# Reading a minibinder interface on a cytochrome c biogenesis protein

An arginine reaches out from one edge of this site on a Comamonadaceae cytochrome c biogenesis protein, beside a helical surface rich in alanine and leucine.

Target: MAEQIDAQALNMVTTTVASAADARRLAQAIVQARLAACVQVEVITSHYHWQGALQEGQEWRLVCKTLPRATGALLALLESLHPYTVPQLVVQTLQATPAYVRWVDGEVTTGDGVAHAAGGG

Starting 64-residue minibinder: NNLSLSEEERELYERFLAVLREMKKQGIFSDLSEAEIEEVARRFARSEYAGEVLRHFRRNFLGQ

This is the structural model for those sequences.
């Protein structure tokens, strides 16, 4: 029983944008479109090379909690709305407590358009 | 953008326009202008995930 629940993977999709406004816009779009149950936004510092020089910059990281069945559509939305030409789009498969997975499943509906009761993020 | 769409992509584009406009009536993507809706529809139509996006939106927002 527990192995079957654990085999129903929770997916975490991560992307990074250059402004708080872009992060808010994407996070709201994702949740409203029911492509993730929760989008957490973090301020991060990125280090990278640009034109041969090491750069340091502030970015906003979005962490989306979703299910495998919605991940392709979530990636397509991100590719369509993302401000970068080549955005970071990282997918991880994770296990979570059964109650949390059930909540995520209810928020990422593919059913008949019936809204589910709200749960915690 | 001025990139042309194939005939198949043009059909998908029209379907995405209809879906996005209905979703906007429901309050989703309310911050997107009509021009932005058109651009998103073009990008969805060209996406390798186009079928998954369309299926998801139809099921969740068009009662299908």

All structures and binding effects here are computed, not measured, and may be mistaken.

Initially, binder D31 and E36 form salt bridges with target R25, while binder F29, F44 and F57 cover the nonpolar patch of target A29, A33, A76 and L77. Below, residues belong to the binder unless marked as the target's. Each design modifies the current lead, beginning with the starting sequence.

## Design 1

After G27S+E36S+F44Q, how well does this binder bind?

Prediction: Probably far less well. No reliable pose emerges. E36S removes a salt bridge to target R25, and F44Q puts a polar amide where a ring covered target A76 and L77. Either could hurt; G27 only grazed the target.

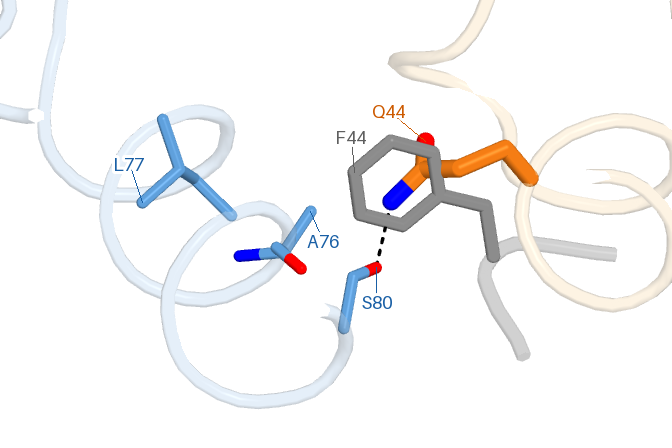
F44Q near target A76, L77 and S80, with the old side chain gray, the new orange and the target blue. The close-ups each come from a single predicted structure, whose polar contacts are dashed; the text follows the consensus of the predictions, so the two can differ.

## Design 2

Does F57A give a stronger binder, a weaker binder, or no change?

Prediction: A much weaker binder. F57, on helix 3, rests against target A33. With only a methyl group left, the binder has no dependable placement, suggesting that the ring supplies needed nonpolar coverage.

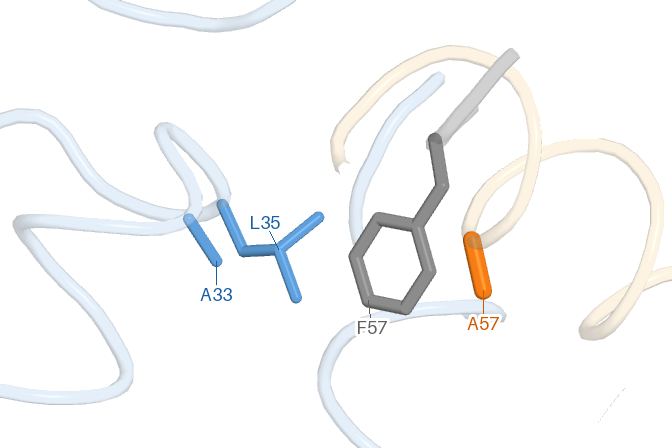
F57A beside target A33 and L35.

## Design 3

Does E34D+F44M+F57M affect binding?

Prediction: It seems to: binding weakens sharply. The pose becomes uncertain. E34 had no lasting target contact, so suspicion falls on replacing two rigid interface rings with flexible methionines.

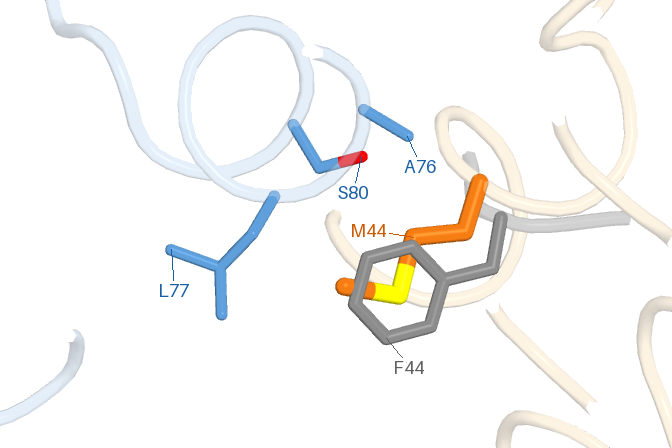
F44M beside target A76, L77 and S80.

## Design 4

Is I28V+F29Y+R59Q likely to harm binding?

Prediction: Yes, likely harmful. The original residues touched target Q32, A29 and L77, and T110, respectively. F29Y may push a hydroxyl into nonpolar surroundings, but without a trustworthy pose the cause stays open.

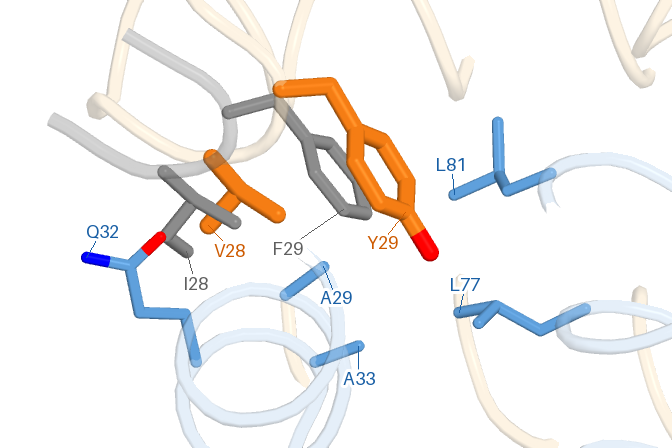
F29Y and I28V near target A29, Q32 and L77.

## Design 5

How does the binder fare after F44Q+Y49L+V53M?

Prediction: Probably much worse. No clear docking arrangement remains. These positions covered target A76 and L77, G72, and A73. Such small residues mostly reward a close fit, which reshaping three partners could spoil.

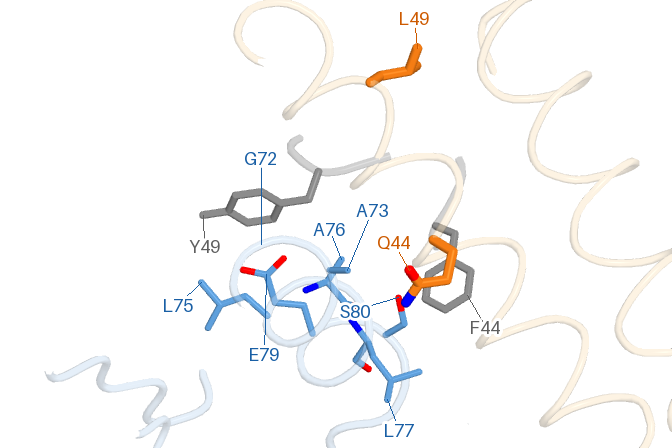
F44Q and Y49L overlaid on the earlier pose, near target G72, A76 and L77.

## Design 6

Where does R43K belong: stronger, weaker, or unchanged?

Prediction: Much stronger. On helix 2, lysine keeps the positive charge and lies against target S80 just as arginine did, so the contacts leave the gain unexplained. This design becomes the current lead.

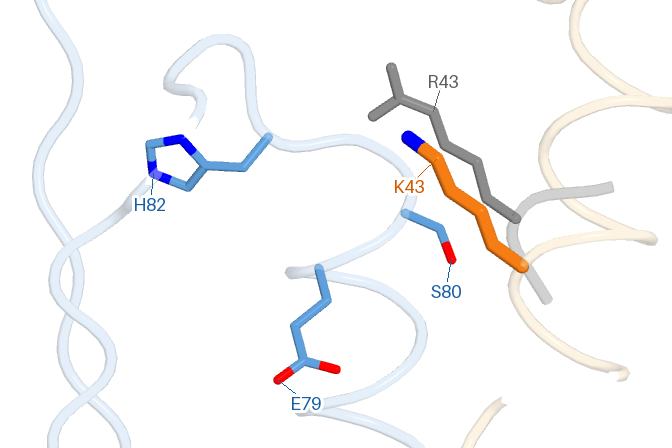
R43K beside target E79, S80 and H82.

## Design 7

Does L32Q+E52A+N60R alter binding?

Prediction: Apparently so: binding falls steeply. In the current lead, L32 meets target L81, N60 hydrogen-bonds to the backbone of target T110, and E52 is peripheral. The variant cannot be placed reliably; disturbing either of the first two may be why.

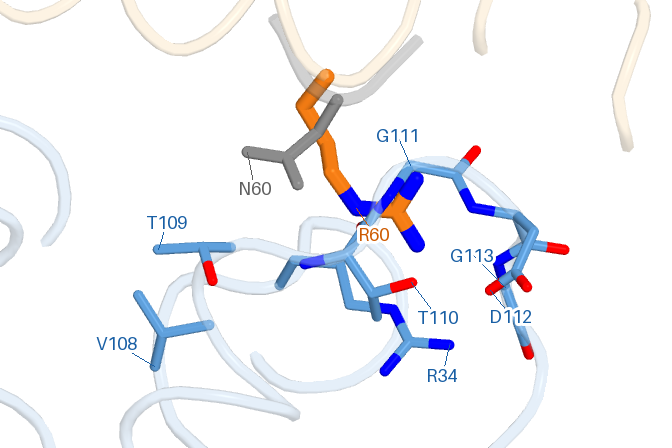
N60R overlaid on the earlier pose, near target R34, T109 and T110.

## Design 8

Is L3E+F44L+H56A likely to be damaging?

Prediction: No, likely neutral. Position 3 stays off the interface. L44 keeps target S80 but loses A76 and L77, while A56 gives up histidine's hydrogen bonds to the target backbone at A33 and R34. New contacts from I28 and F29 may compensate. The current lead stays.

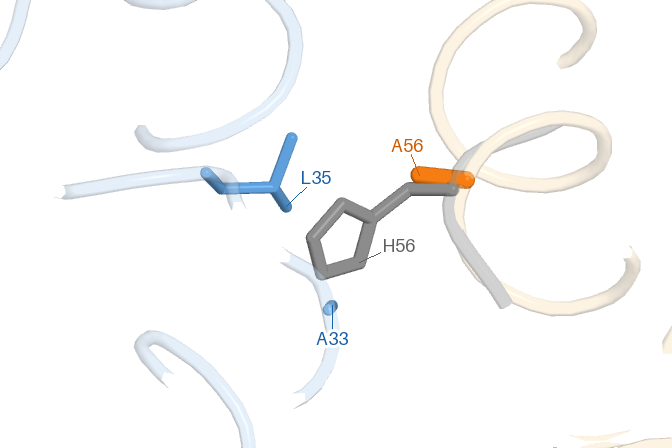
H56A near target A33 and L35, with the old binder overlaid on the new pose.

## Design 9

How well does the binder hold after V40A?

Prediction: Probably far less well. Valine on helix 2 fits against target S80 and L81, whereas alanine hardly reaches them. L32 also loses target L81. In this setting, the smaller side chain seems to leave a gap.

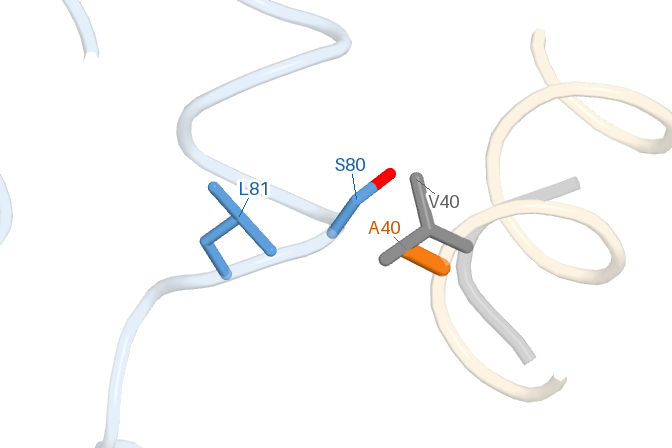
V40A beside target S80 and L81.

## Design 10

Is I28L+E52Q+R59Y stronger, weaker, or the same?

Prediction: Much weaker. L28 retains target Q32, Q52 remains marginal, and Y59 settles against target G111. Meanwhile, Y49 loses target L75 and A76, possibly outweighing the added contact at the rim.

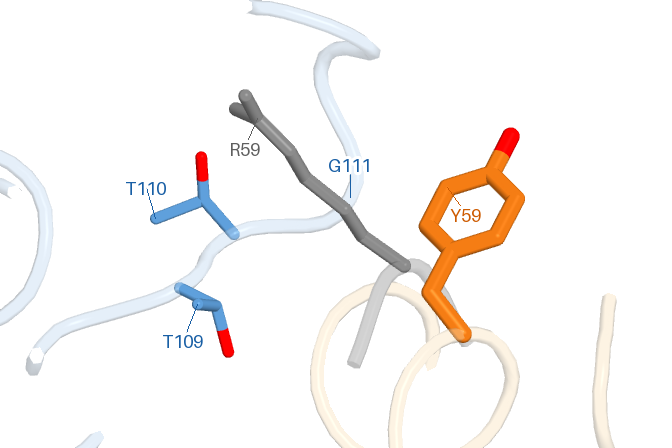
R59Y beside target T109, T110 and G111.

## Design 11

Does F44Y make a difference to binding?

Prediction: It seems to: binding weakens greatly. Tyrosine keeps target A76 and L77 and adds a hydrogen bond to the target's A73 backbone. However, it leaves target S80, and Y49 loses target L75. Accommodating the hydroxyl may cost more than the bond repays.

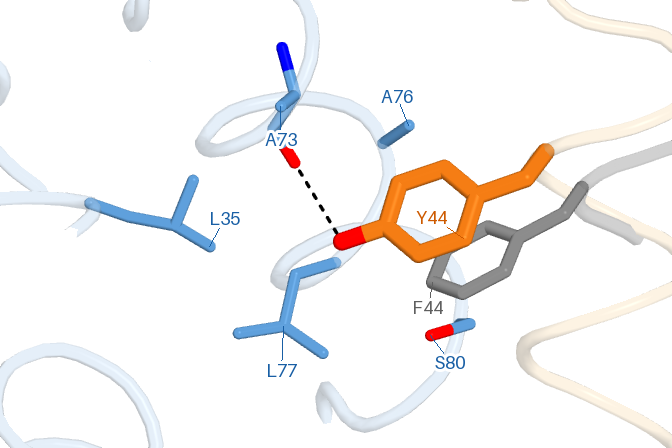
F44Y among target A73, A76, L77 and S80.

## Design 12

Is M23Q+G27E+H56L likely to hurt?

Prediction: Yes, likely very harmful. No convincing pose results. H56L removes hydrogen bonds to the target backbone, but Design 8 tolerates that loss. Leucine's shape, or polar replacements for M23 and G27, which skim target A33 and Q32, could be responsible.

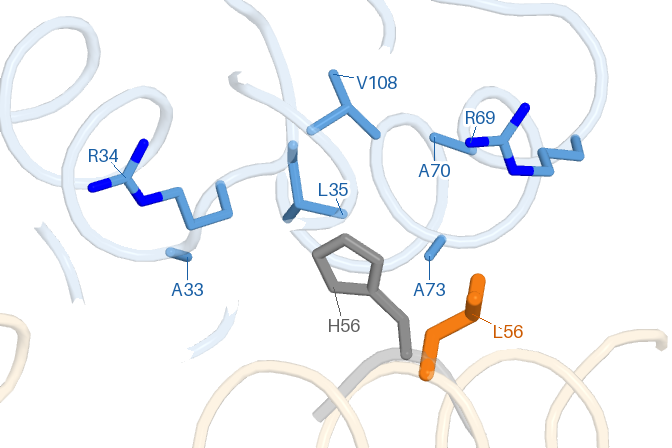
H56L overlaid on the earlier pose, near target A33, R34 and L35.

## Design 13

After K43M, how well does this binder bind?

Prediction: Probably less well. Methionine still touches target S80 but lacks lysine's charge. Attraction to nearby target E79 might matter, although charge alone cannot explain why lysine also beats arginine.

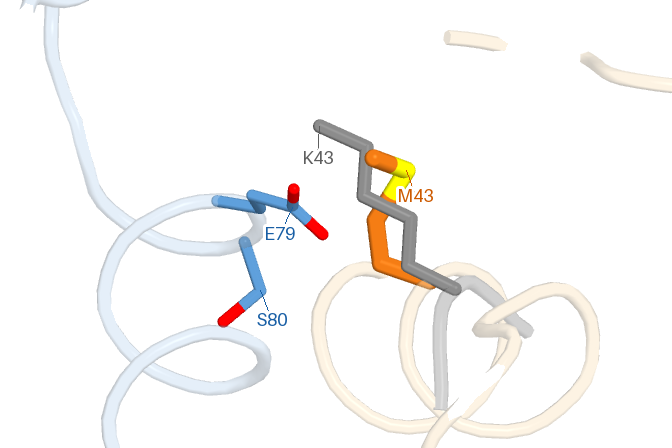
K43M beside target E79 and S80.

## Design 14

Does I28V+F29L+H56A strengthen binding, weaken it, or neither?

Prediction: It strengthens binding. V28 shifts from target Q32 to Q28 and A29. L29 trades target A29, A33 and L77 for R25 and L81, and A56 sheds the backbone hydrogen bonds. F57 now reaches target L77, and R59 hydrogen-bonds to target T109. Smaller side chains may let the binder reseat itself. All three enter the current lead, with no individual credit.

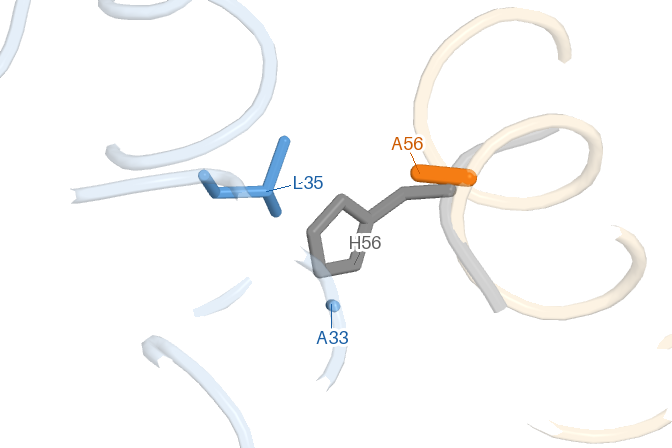
H56A near target A33 and L35, with the old binder overlaid on the new pose.

## Design 15

Does E52K+N60F+F61M influence binding?

Prediction: It seems to: binding drops markedly. The binder's position becomes unclear. Phenylalanine cannot reproduce N60's side-chain hydrogen bonding, and N60 now bonds to the target's A33 backbone. F61M removes a ring from target Q32 and A33, while E52K reverses a peripheral charge. Any could contribute.

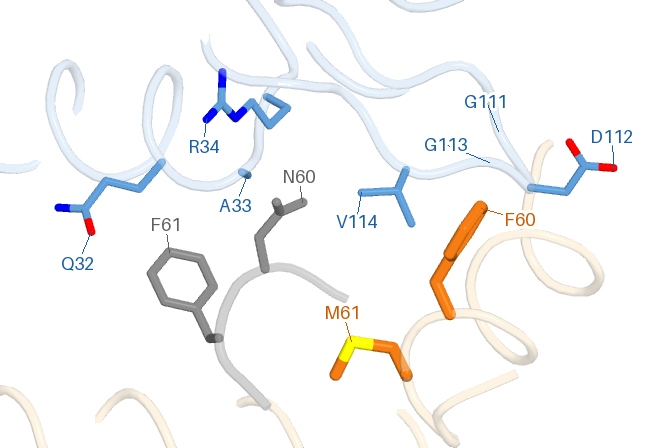
N60F and F61M overlaid on the earlier pose, near target Q32, A33 and R34.

## Design 16

Is V28K+Y49V+R55M likely to be detrimental?

Prediction: Yes, likely very harmful. No pose is well supported. V28K brings charge to a contact with target Q28 and A29, and Y49V removes the flat ring over target G72. Both are likelier causes than changing R55, which only brushed target G111.

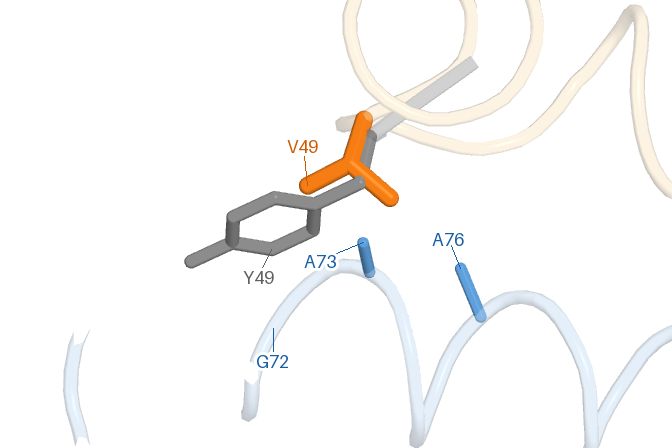
Y49V overlaid on the earlier pose, near target G72, A73 and A76.

## Design 17

How well does the binder bind with L32D+V40A+F44L?

Prediction: Probably better. D32 keeps leucine's contact with target R25 and adds a salt bridge, while D31 loses its own. A40 moves from target L81 to S80, and L44 exchanges target L77 for A76, keeping S80. V40A is costly alone in Design 9, so its effect seems to depend on its neighbours. All three join the current lead.

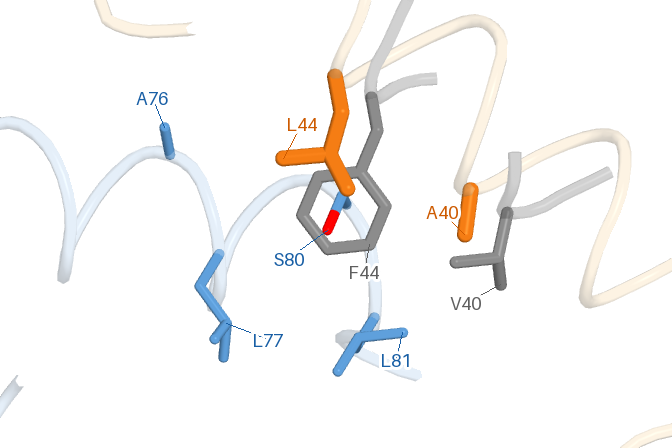
F44L and V40A near target A76, L77, S80 and L81.

## Design 18

Is A40L+F57W+R59Q a gain, a loss, or no change?

Prediction: A large loss. The complex has no dependable arrangement. Larger side chains may crowd target S80 at position 40 and target A33 and L77 at position 57, while R59Q replaces the hydrogen-bond partner of target T109.

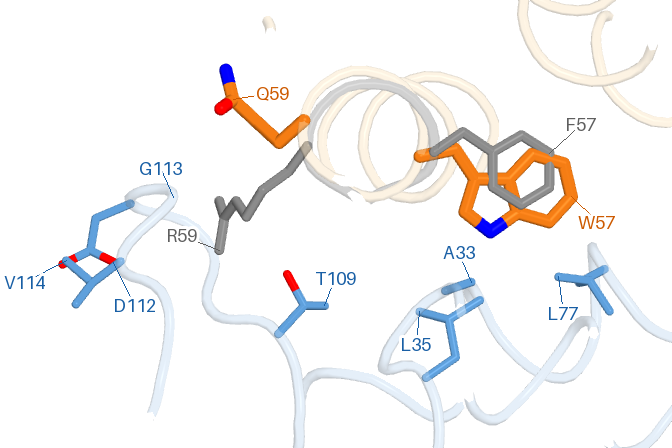
R59Q and F57W overlaid on the earlier pose, near target A33, L77 and T109.

## What the target wants

Design 17 is the best overall, with a confidently modelled interface and far better predicted binding than the start. It carries I28V+F29L+L32D+V40A+R43K+F44L+H56A.

Final sequence: NNLSLSEEERELYERFLAVLREMKKQGVLSDDSEAEIEEAARKLARSEYAGEVLRAFRRNFLGQ

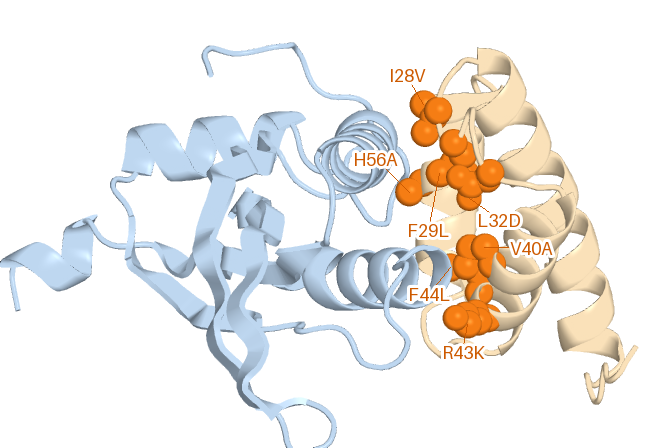
The final complex, with the target pale blue, the binder pale orange and changed side chains as orange spheres.

The predictions favor close nonpolar coverage of the target's helices: F57 over target A33 and L77, F61 over target Q32 and A33, and Y49 and V53 over target G72 and A73. Compact V28 and L29 suit target A29 and L81, while A40 and L44 suit target S80, though these gains appear only in combinations.

At the edges, they favor lysine at 43, the only substitution to help by itself, and retain polar partners: D32 for target R25, R59 for target T109, and N60 for the target's A33 backbone.

They argue against shrinking F57 to alanine, adding a hydroxyl at 44, putting methionine at 43, or trimming V40 in isolation. An extra hydrogen bond is no guarantee of better predicted binding; the surrounding fit appears to matter more.